Designing a Minibinder for a 2Fe-2S Ferredoxin

The target is a 2Fe-2S ferredoxin from Alphaproteobacteria.

Target sequence: MAQITYVEHDGTRHEVQVATGLTVMEGARDNNLPGIEADCGGACACSTCHVYVDAAWVAQLPGMDEMEKDMLDFAWEPDPERSRLTCQIQVTEAMDGLVVHLPEKQV

Starting binder sequence: DEFREAKNEIKELFEKYGIKEAEEIFAMLDEVEELLPKSEREAKRIMKEALFLMREVVLKHFSKEDRIRYFELEPRQIMAAMRIIREAKQ

Folding the sequences together gives this model.
């Protein structure tokens, strides 16, 4: 388990326990958090699962593959420094305390 | 050909809903298809605009099942576009 904090654009915080092996997207979906599409059916590549990773955590996450980079080029207001697709981040115990910031909109 | 295949599958989904905007959106994607080997910057600009129009339509009008299908197809279209861009640079 790792505690992941999802921060909405308006500053509302959701602290969620997510089982290791699930994705950050699945943590949001299983807890019905706004701002990440629950309708992608658990698909592992979803262009609407974009977040900004908190600055304290950017360097600690696994690197992006080329597919994630390509998908992020077409996300709403991508940030090369912080943007990730939550469906590509598989939760590990090292991620306990991870903070991600939900964009204002996915489209 | 991969880009066109994904485009055609997405177009079939849109046809189920009689979307008024679809003709313009898919004309934009036809233009993207022609631009991808020639101008990365312009192709990506037009493609991003088309994607956002499609996403808005999908989230507003599609059933849950069809939204799932659309978001399965969209990455294929994006990856196909990027492959064409990369091959043209070689």
């Amino acid at each position: 388990m790792a505690q992941i904090t999802y921060v909405e654009h308006d500053g509302t915080r959701h602290e969620v326990q997510v089982a290791t092996g699930l994705t950050v997207m699945e943590g949001a979906r299983d807890n019905n958090l706004p701002g990440i599409e629950a309708d992608c059916g658990g698909a592992c590549a979803c262009s609407t699962c974009h977040v900004y990773v908190d600055a304290a955590w950017v360097a600690q996450l696994p690197g992006m593959d080329e597919m994630e980079k390509d998908m992020l080029d077409f996300a709403w207001e991508p940030d090369p420094e912080r943007s990730r697709l939550t469906c590509q981040i598989q939760v590990t115990e090292a991620m306990d305390g991870l903070v991600v910031h939900l964009p204002e909109k996915q489209v | 050909d991969e880009f066109r295949e994904a485009k055609n599958e997405i177009k079939e989904l849109f046809e189920k809903y009689g979307i008024k905007e679809a003709e313009e959106i898919f004309a934009m994607l036809d233009e993207v298809e022609e631009l991808l080997p020639k101008s990365e910057r312009e192709a990506k600009r037009i493609m991003k605009e088309a994607l956002f129009l499609m996403r808005e339509v999908v989230l507003k009008h599609f059933s849950k099942e069809d939204r799932i299908r659309y978001f399965e197809l969209e990455p294929r279209q994006i990856m196909a576009a990027m492959r064409i861009i990369r091959e043209a640079k070689q």

All structures and binding effects described here are predicted by computer, not measured.

The first step changes R to H at binder position 86, in helix 4, where the arginine forms salt bridges with the target's E66 and D70. With histidine in place, the binder is predicted to underperform the starting design. H86 makes no lasting contact, and binder K44 slips off target F74. Histidine, shorter and mostly uncharged, probably serves this acidic patch poorly.

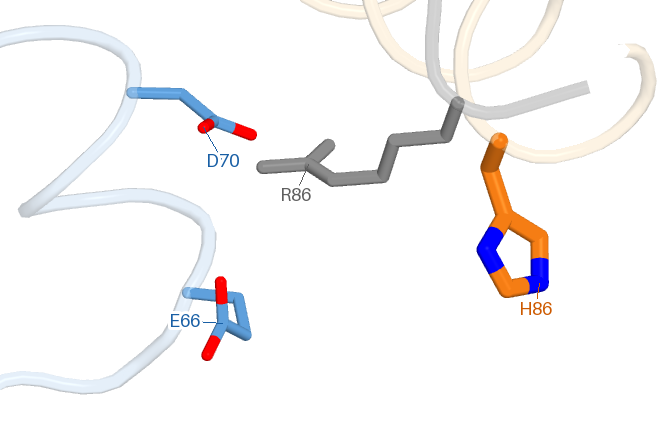
R to H at position 86 near target E66 and D70, with the old side chain gray, the new one orange and target residues blue. Each close-up shows one of several predicted models, with close polar atoms joined by dashes; some don't hold up in repeat predictions, and the text doesn't count them.

Returning to the starting design, we change the same salt-bridging residue from R to N at position 86. The model shows much looser binding and cannot place the binder reliably. Asparagine has neither the charge nor the reach of arginine, which suggests that these acids want both. R86 stays.

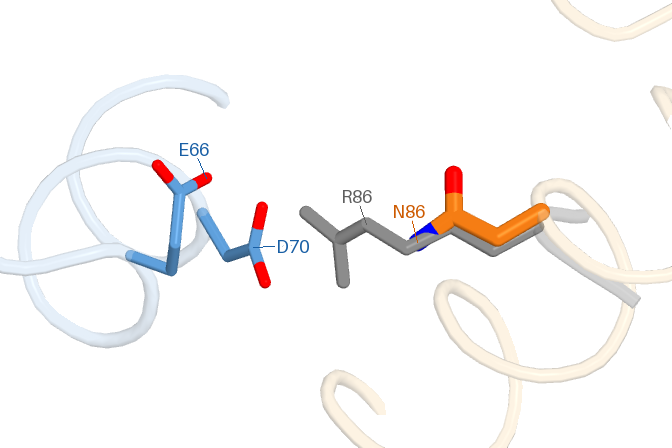
R to N at position 86, near target E66 and D70.

Next come F to I at position 52 and L to K at position 59, both in helix 3. The phenylalanine lies against target A75 and W76, and the leucine against target V107. There is reason to expect that the pair makes binding much weaker. No dependable complex emerges. Losing the ring or putting a charge beside valine could each spoil nonpolar packing, and both mutations are dropped.

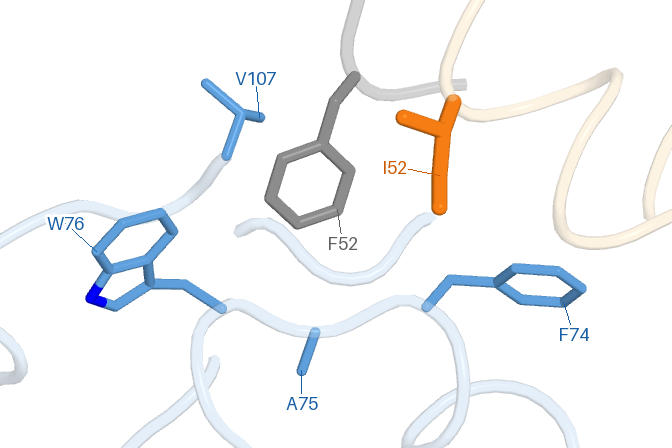
F to I at position 52, with target F74, A75, W76 and V107.

The following step changes L to F at position 51, where the leucine rests on target F74. When it is introduced, the predicted complex is far weaker, and its arrangement is uncertain. Aromatic rings often pack well together, but this site may lack room for another, so leucine remains.

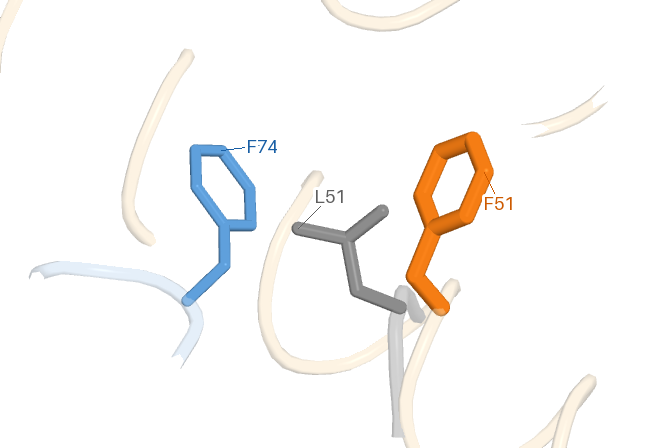
L to F at position 51, beside target F74.

We now combine F to Q at position 52, R to Q at 55, E to R at 74 and M to L at 82. On the target, the phenylalanine touches A75 and W76, the arginine hydrogen-bonds to the F74 backbone and touches V107, the glutamate hydrogen-bonds to S47, and the methionine lies against D70. The computed outcome is a large loss, with no trustworthy structure. Packing and hydrogen bonding may both suffer, but no single mutation can be blamed, and none is kept.

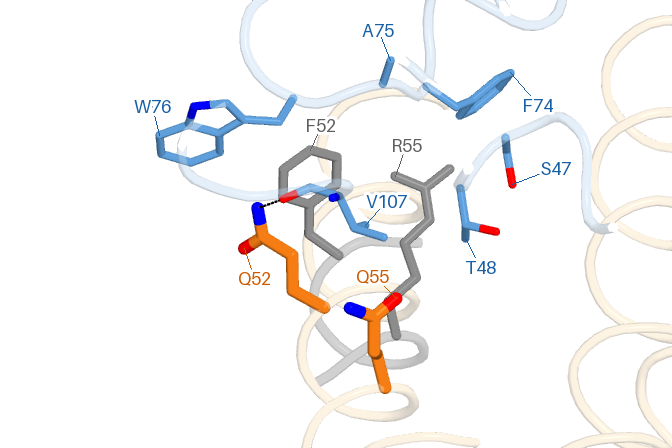
R to Q at position 55 and F to Q at 52, with target S47, F74, W76 and V107.

Another step pairs K to E at position 44 with K to V at 64. Binder K44 forms a salt bridge with target D73 and leans on F74, while K64 has no regular partner. Predicted affinity drops sharply, and the binder finds no settled position. Repulsion between the new glutamate and D73 is plausible, although the valine may contribute. Both lysines stay.

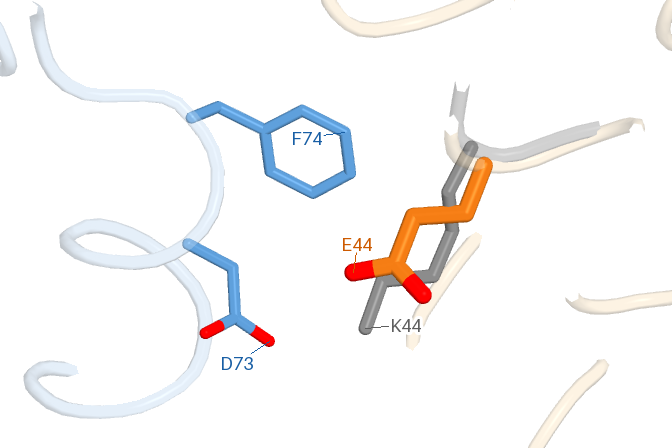
K to E at position 44, laid onto the earlier design's pose beside target D73 and F74.

Then we try F to M at position 52, which contacts target A75 and W76, and R to N at 67, which forms a salt bridge with target D39. With these in place, the binder is predicted to fall far short of the starting design. The model offers no reliable complex. Methionine may imitate a flat ring poorly, and asparagine cannot form a salt bridge. Neither is retained.

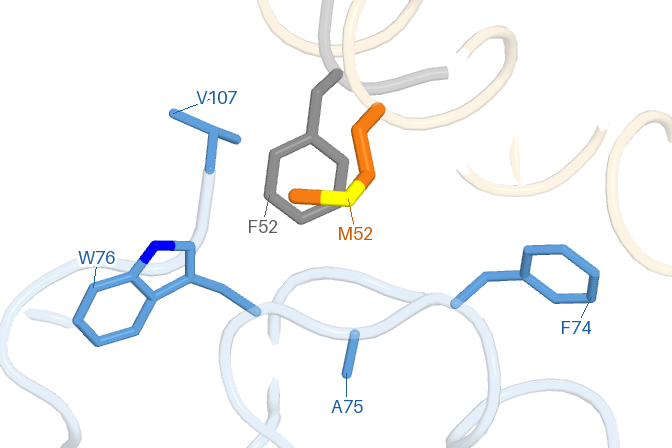
F to M at position 52, laid onto the earlier design's pose near target A75, W76 and V107.

The next set is M to H at position 47, F to Y at 52, L to V at 59 and R to E at 67. The old residues meet the target at F74, at A75 and W76, at V107 and at D39, respectively. If we introduce the set, the model gives much looser binding and no credible placement. An acid facing D39 or added polarity at the nonpolar contacts could be responsible. The set is discarded, without showing how tyrosine alone would fare.

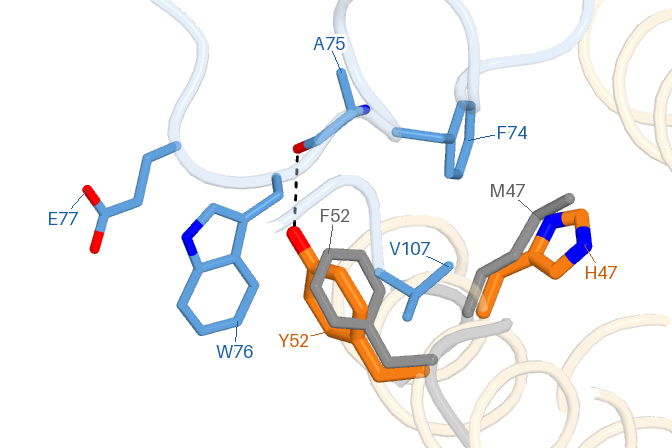
F to Y at position 52 and M to H at 47, with target F74, A75, W76 and E77.

We next change L to M at position 51, L to F at 59, and M to A at both 79 and 82. These residues pack against target F74, V107, M67 and D70, respectively. We can expect weaker binding from the combination. M51 and A82 keep their partners and F59 adds target E37, but A79 leaves M67 and only grazes M71. Binder R55 and E74 also lose their hydrogen bonds, perhaps because the altered packing shifts the helices. The starting design is still the best design so far.

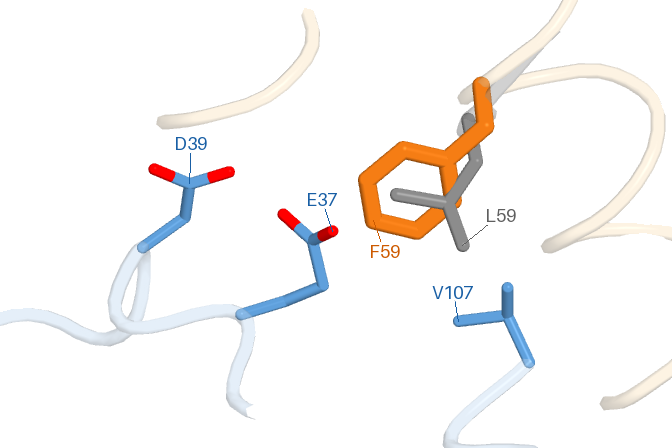
L to F at position 59, with target E37, D39 and V107.

A step in helix 4 combines R to M at position 67, I to W at 68, F to L at 71 and R to Y at 86. The arginines pair with target D39 and with E66 and D70, while the isoleucine touches D39 and the phenylalanine T48. When these mutations are introduced, the modelled complex is far weaker and has no well-defined geometry. Losing the salt bridges is a likely cause, and the bulky tryptophan may add crowding. All are set aside.

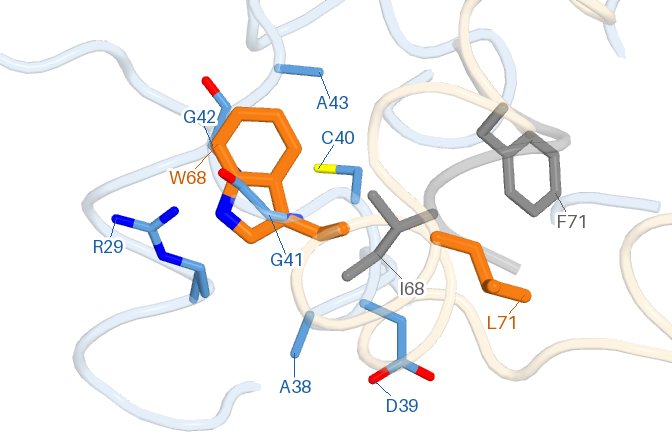
I to W at position 68 and F to L at 71, laid onto the earlier design's pose near target D39, C40, G41 and A43.

Now we change P to A at position 75, where the binder's proline sits in helix 4 against target M71. The predicted outcome is an improvement. Alanine touches the same methionine, so the contacts do not explain the gain. Proline lacks the backbone NH that helical hydrogen bonding needs, and alanine may therefore steady the helix. This becomes the best design so far.

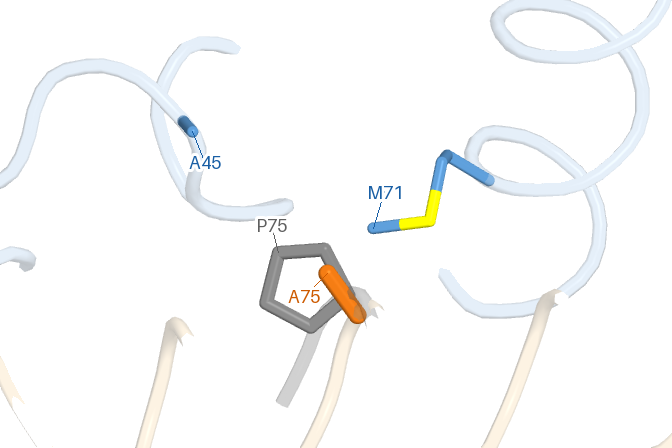
P to A at position 75, with target A45 and M71.

On that design we change K to I at position 48 and F to Y at 71. The lysine now hydrogen-bonds to the backbone of target D73 and A75 and lies on F74, and the phenylalanine touches target T48. Predicted affinity stays about level. I48 keeps only the packing, Y71 adds target D39, and binder M82 reaches F74, while binder F52 loses A75 and L59 loses V107. Gains and losses may cancel, and the pair is not adopted.

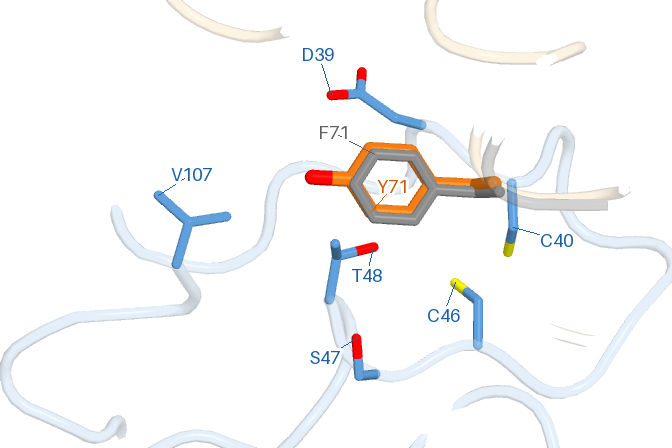
F to Y at position 71, with target D39, S47 and T48.

The next mutation is I to V at position 68, which in the best design so far only brushes target G41 and A43. With valine in place, the binder is predicted to roughly match that design. V68 lightly touches target D39 and C40 instead. So marginal a contact probably makes a small trim unimportant, and the mutation is not carried forward from this step.

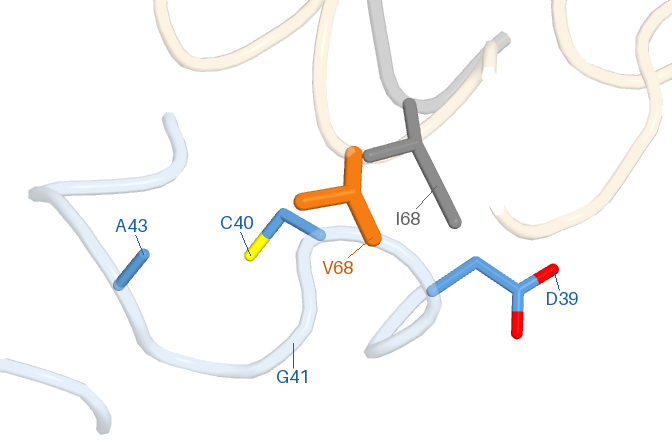
I to V at position 68, with target D39, C40, G41 and A43.

We then combine I to V at both positions 19 and 68, M to L at 47 and A to K at 75. Binder I19 lies in a loop without steady target contact, I68 brushes target G41 and A43, M47 rests on F74, and A75 touches M71. If we introduce these together, the model shows tighter binding. V19 still has no partner, V68 grazes D39, and L47 keeps F74. K75 hydrogen-bonds to the target's A43 backbone and packs along A45 and M71. Lysine's long stem and charged tip may suit this site, but its effect is not isolated. The whole set joins the best design so far.

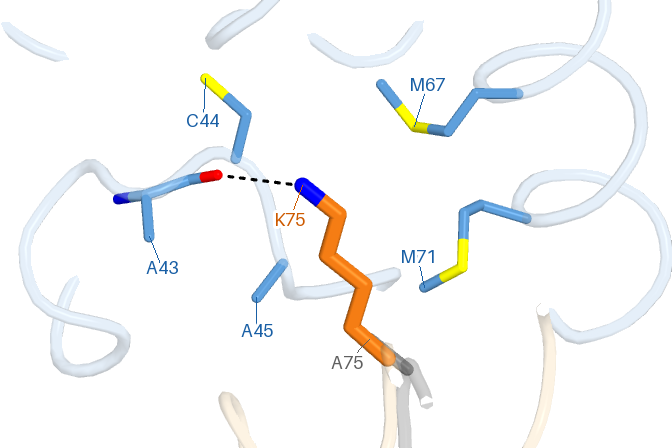
A to K at position 75, with target A43, A45, M67 and M71.

From there we change K to M at position 44, where the lysine packs against target D73 and F74 and forms a salt bridge with D73. There is reason to expect that this weakens binding. Methionine keeps only F74, while binder K48 loses its backbone hydrogen bonds and F52 loses target A75. Since methionine is similar in length, the charge is probably what secures this end of helix 3. K44 stays.

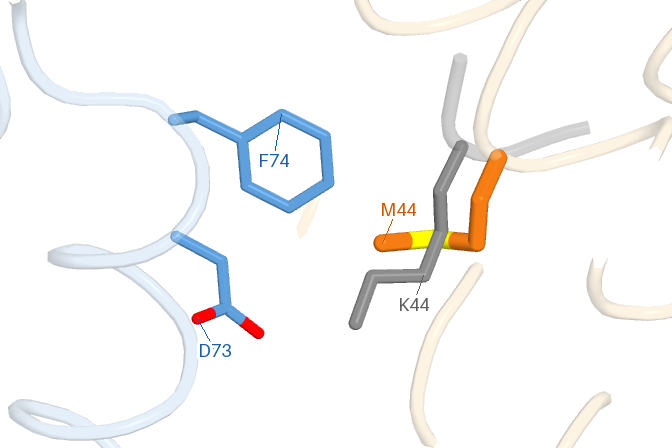
K to M at position 44, beside target D73 and F74.

Next are R to Q at position 55 and R to K at 86. Binder R55 now hydrogen-bonds to target S47 and the F74 backbone and touches V107, while R86 pairs with E66 and D70. When both are introduced, the predicted complex is much weaker. Q55 retains only V107, and K86 keeps the salt bridges but not the packing on E66. The lost hydrogen bonds look the likelier cause, though lysine may share the cost. Both arginines remain.

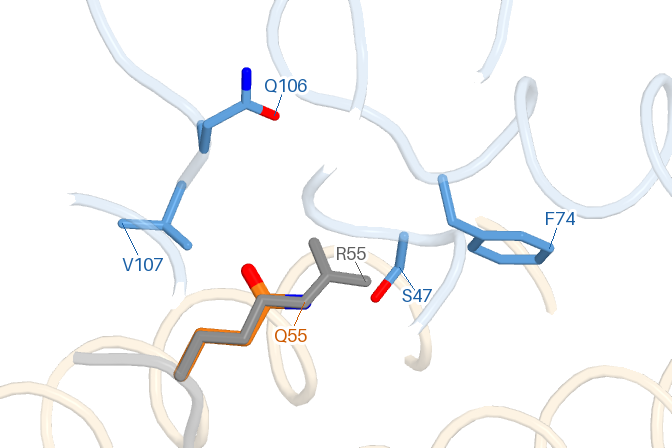
R to Q at position 55, with target S47, F74, Q106 and V107.

We now try F to R at position 52, R to E at 55, K to V at 75 and I to F at 78. On the target, the phenylalanine covers A75, W76 and V107, the arginine bonds to S47 and F74, the lysine spans A43, A45 and M71, and the isoleucine contacts M71 and F74. The computed outcome is a large loss. R52 has no steady partner, E55 touches only C46, and V75 only A45, although F78 adds D70. Binder K48 loses its hydrogen bonds and L59 leaves V107. The added contact apparently cannot offset these losses, and the set is dropped.

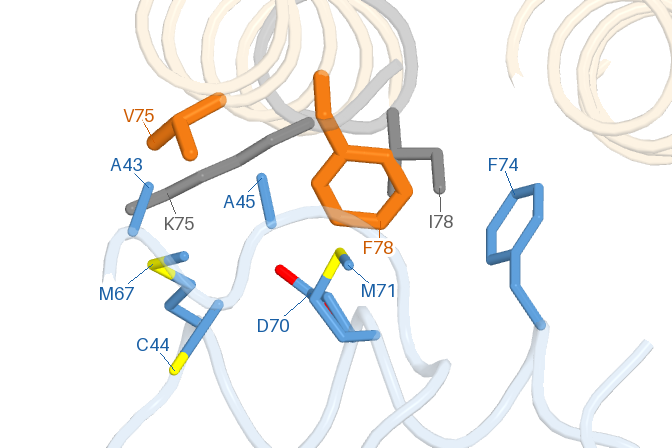
K to V at position 75 and I to F at 78, with target A45, D70, M71 and F74.

Another step changes E to R at position 56, in helix 3, and K to N at 89, in helix 4. Neither old residue touches the target consistently. Predicted affinity goes up. R56 packs against target V107, while N89 remains without a partner. The added packing, or replacing an acid with a base near an acidic target, may explain the gain, though the mutations are not tested separately. Both are kept.

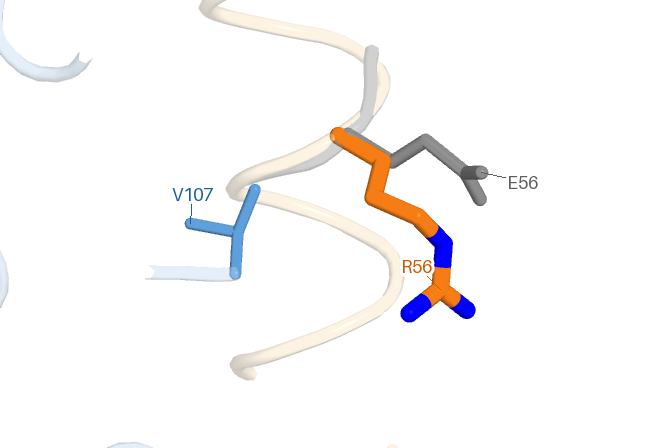
E to R at position 56, beside target V107.

This design is the best overall, with a confidently modelled interface and far stronger predicted binding than the start. It carries I to V at positions 19 and 68, M to L at 47, E to R at 56, P to K at 75 and K to N at 89.

Final binder sequence: DEFREAKNEIKELFEKYGVKEAEEIFAMLDEVEELLPKSEREAKRILKEALFLMRRVVLKHFSKEDRVRYFELEKRQIMAAMRIIREANQ

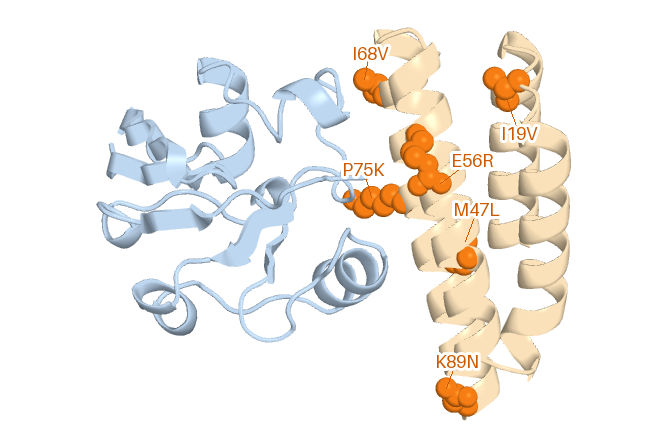
The final complex, with the target pale blue, the binder pale orange and side chains that differ from the start as orange spheres.

The predictions favor a binder that surrounds target F74 with aliphatic side chains, here L47, L51, I78 and M82. Binder F52, R56 and L59 extend the packing over target W76 and V107, while binder F71 covers T48 and K75 and M79 lie against M67. Around this packing, the favored side chains are long and positive: K44 for target D73, R86 for E66 and D70, and K48 and R55 for backbone hydrogen bonds around F74. Binder E74 adds a hydrogen bond to target S47.

The predictions disfavor losing the charge at binder position 44 or 86, phenylalanine at 51 and proline at 75. Replacing F52, R55 or R67 also looks risky, though each is changed only alongside other mutations.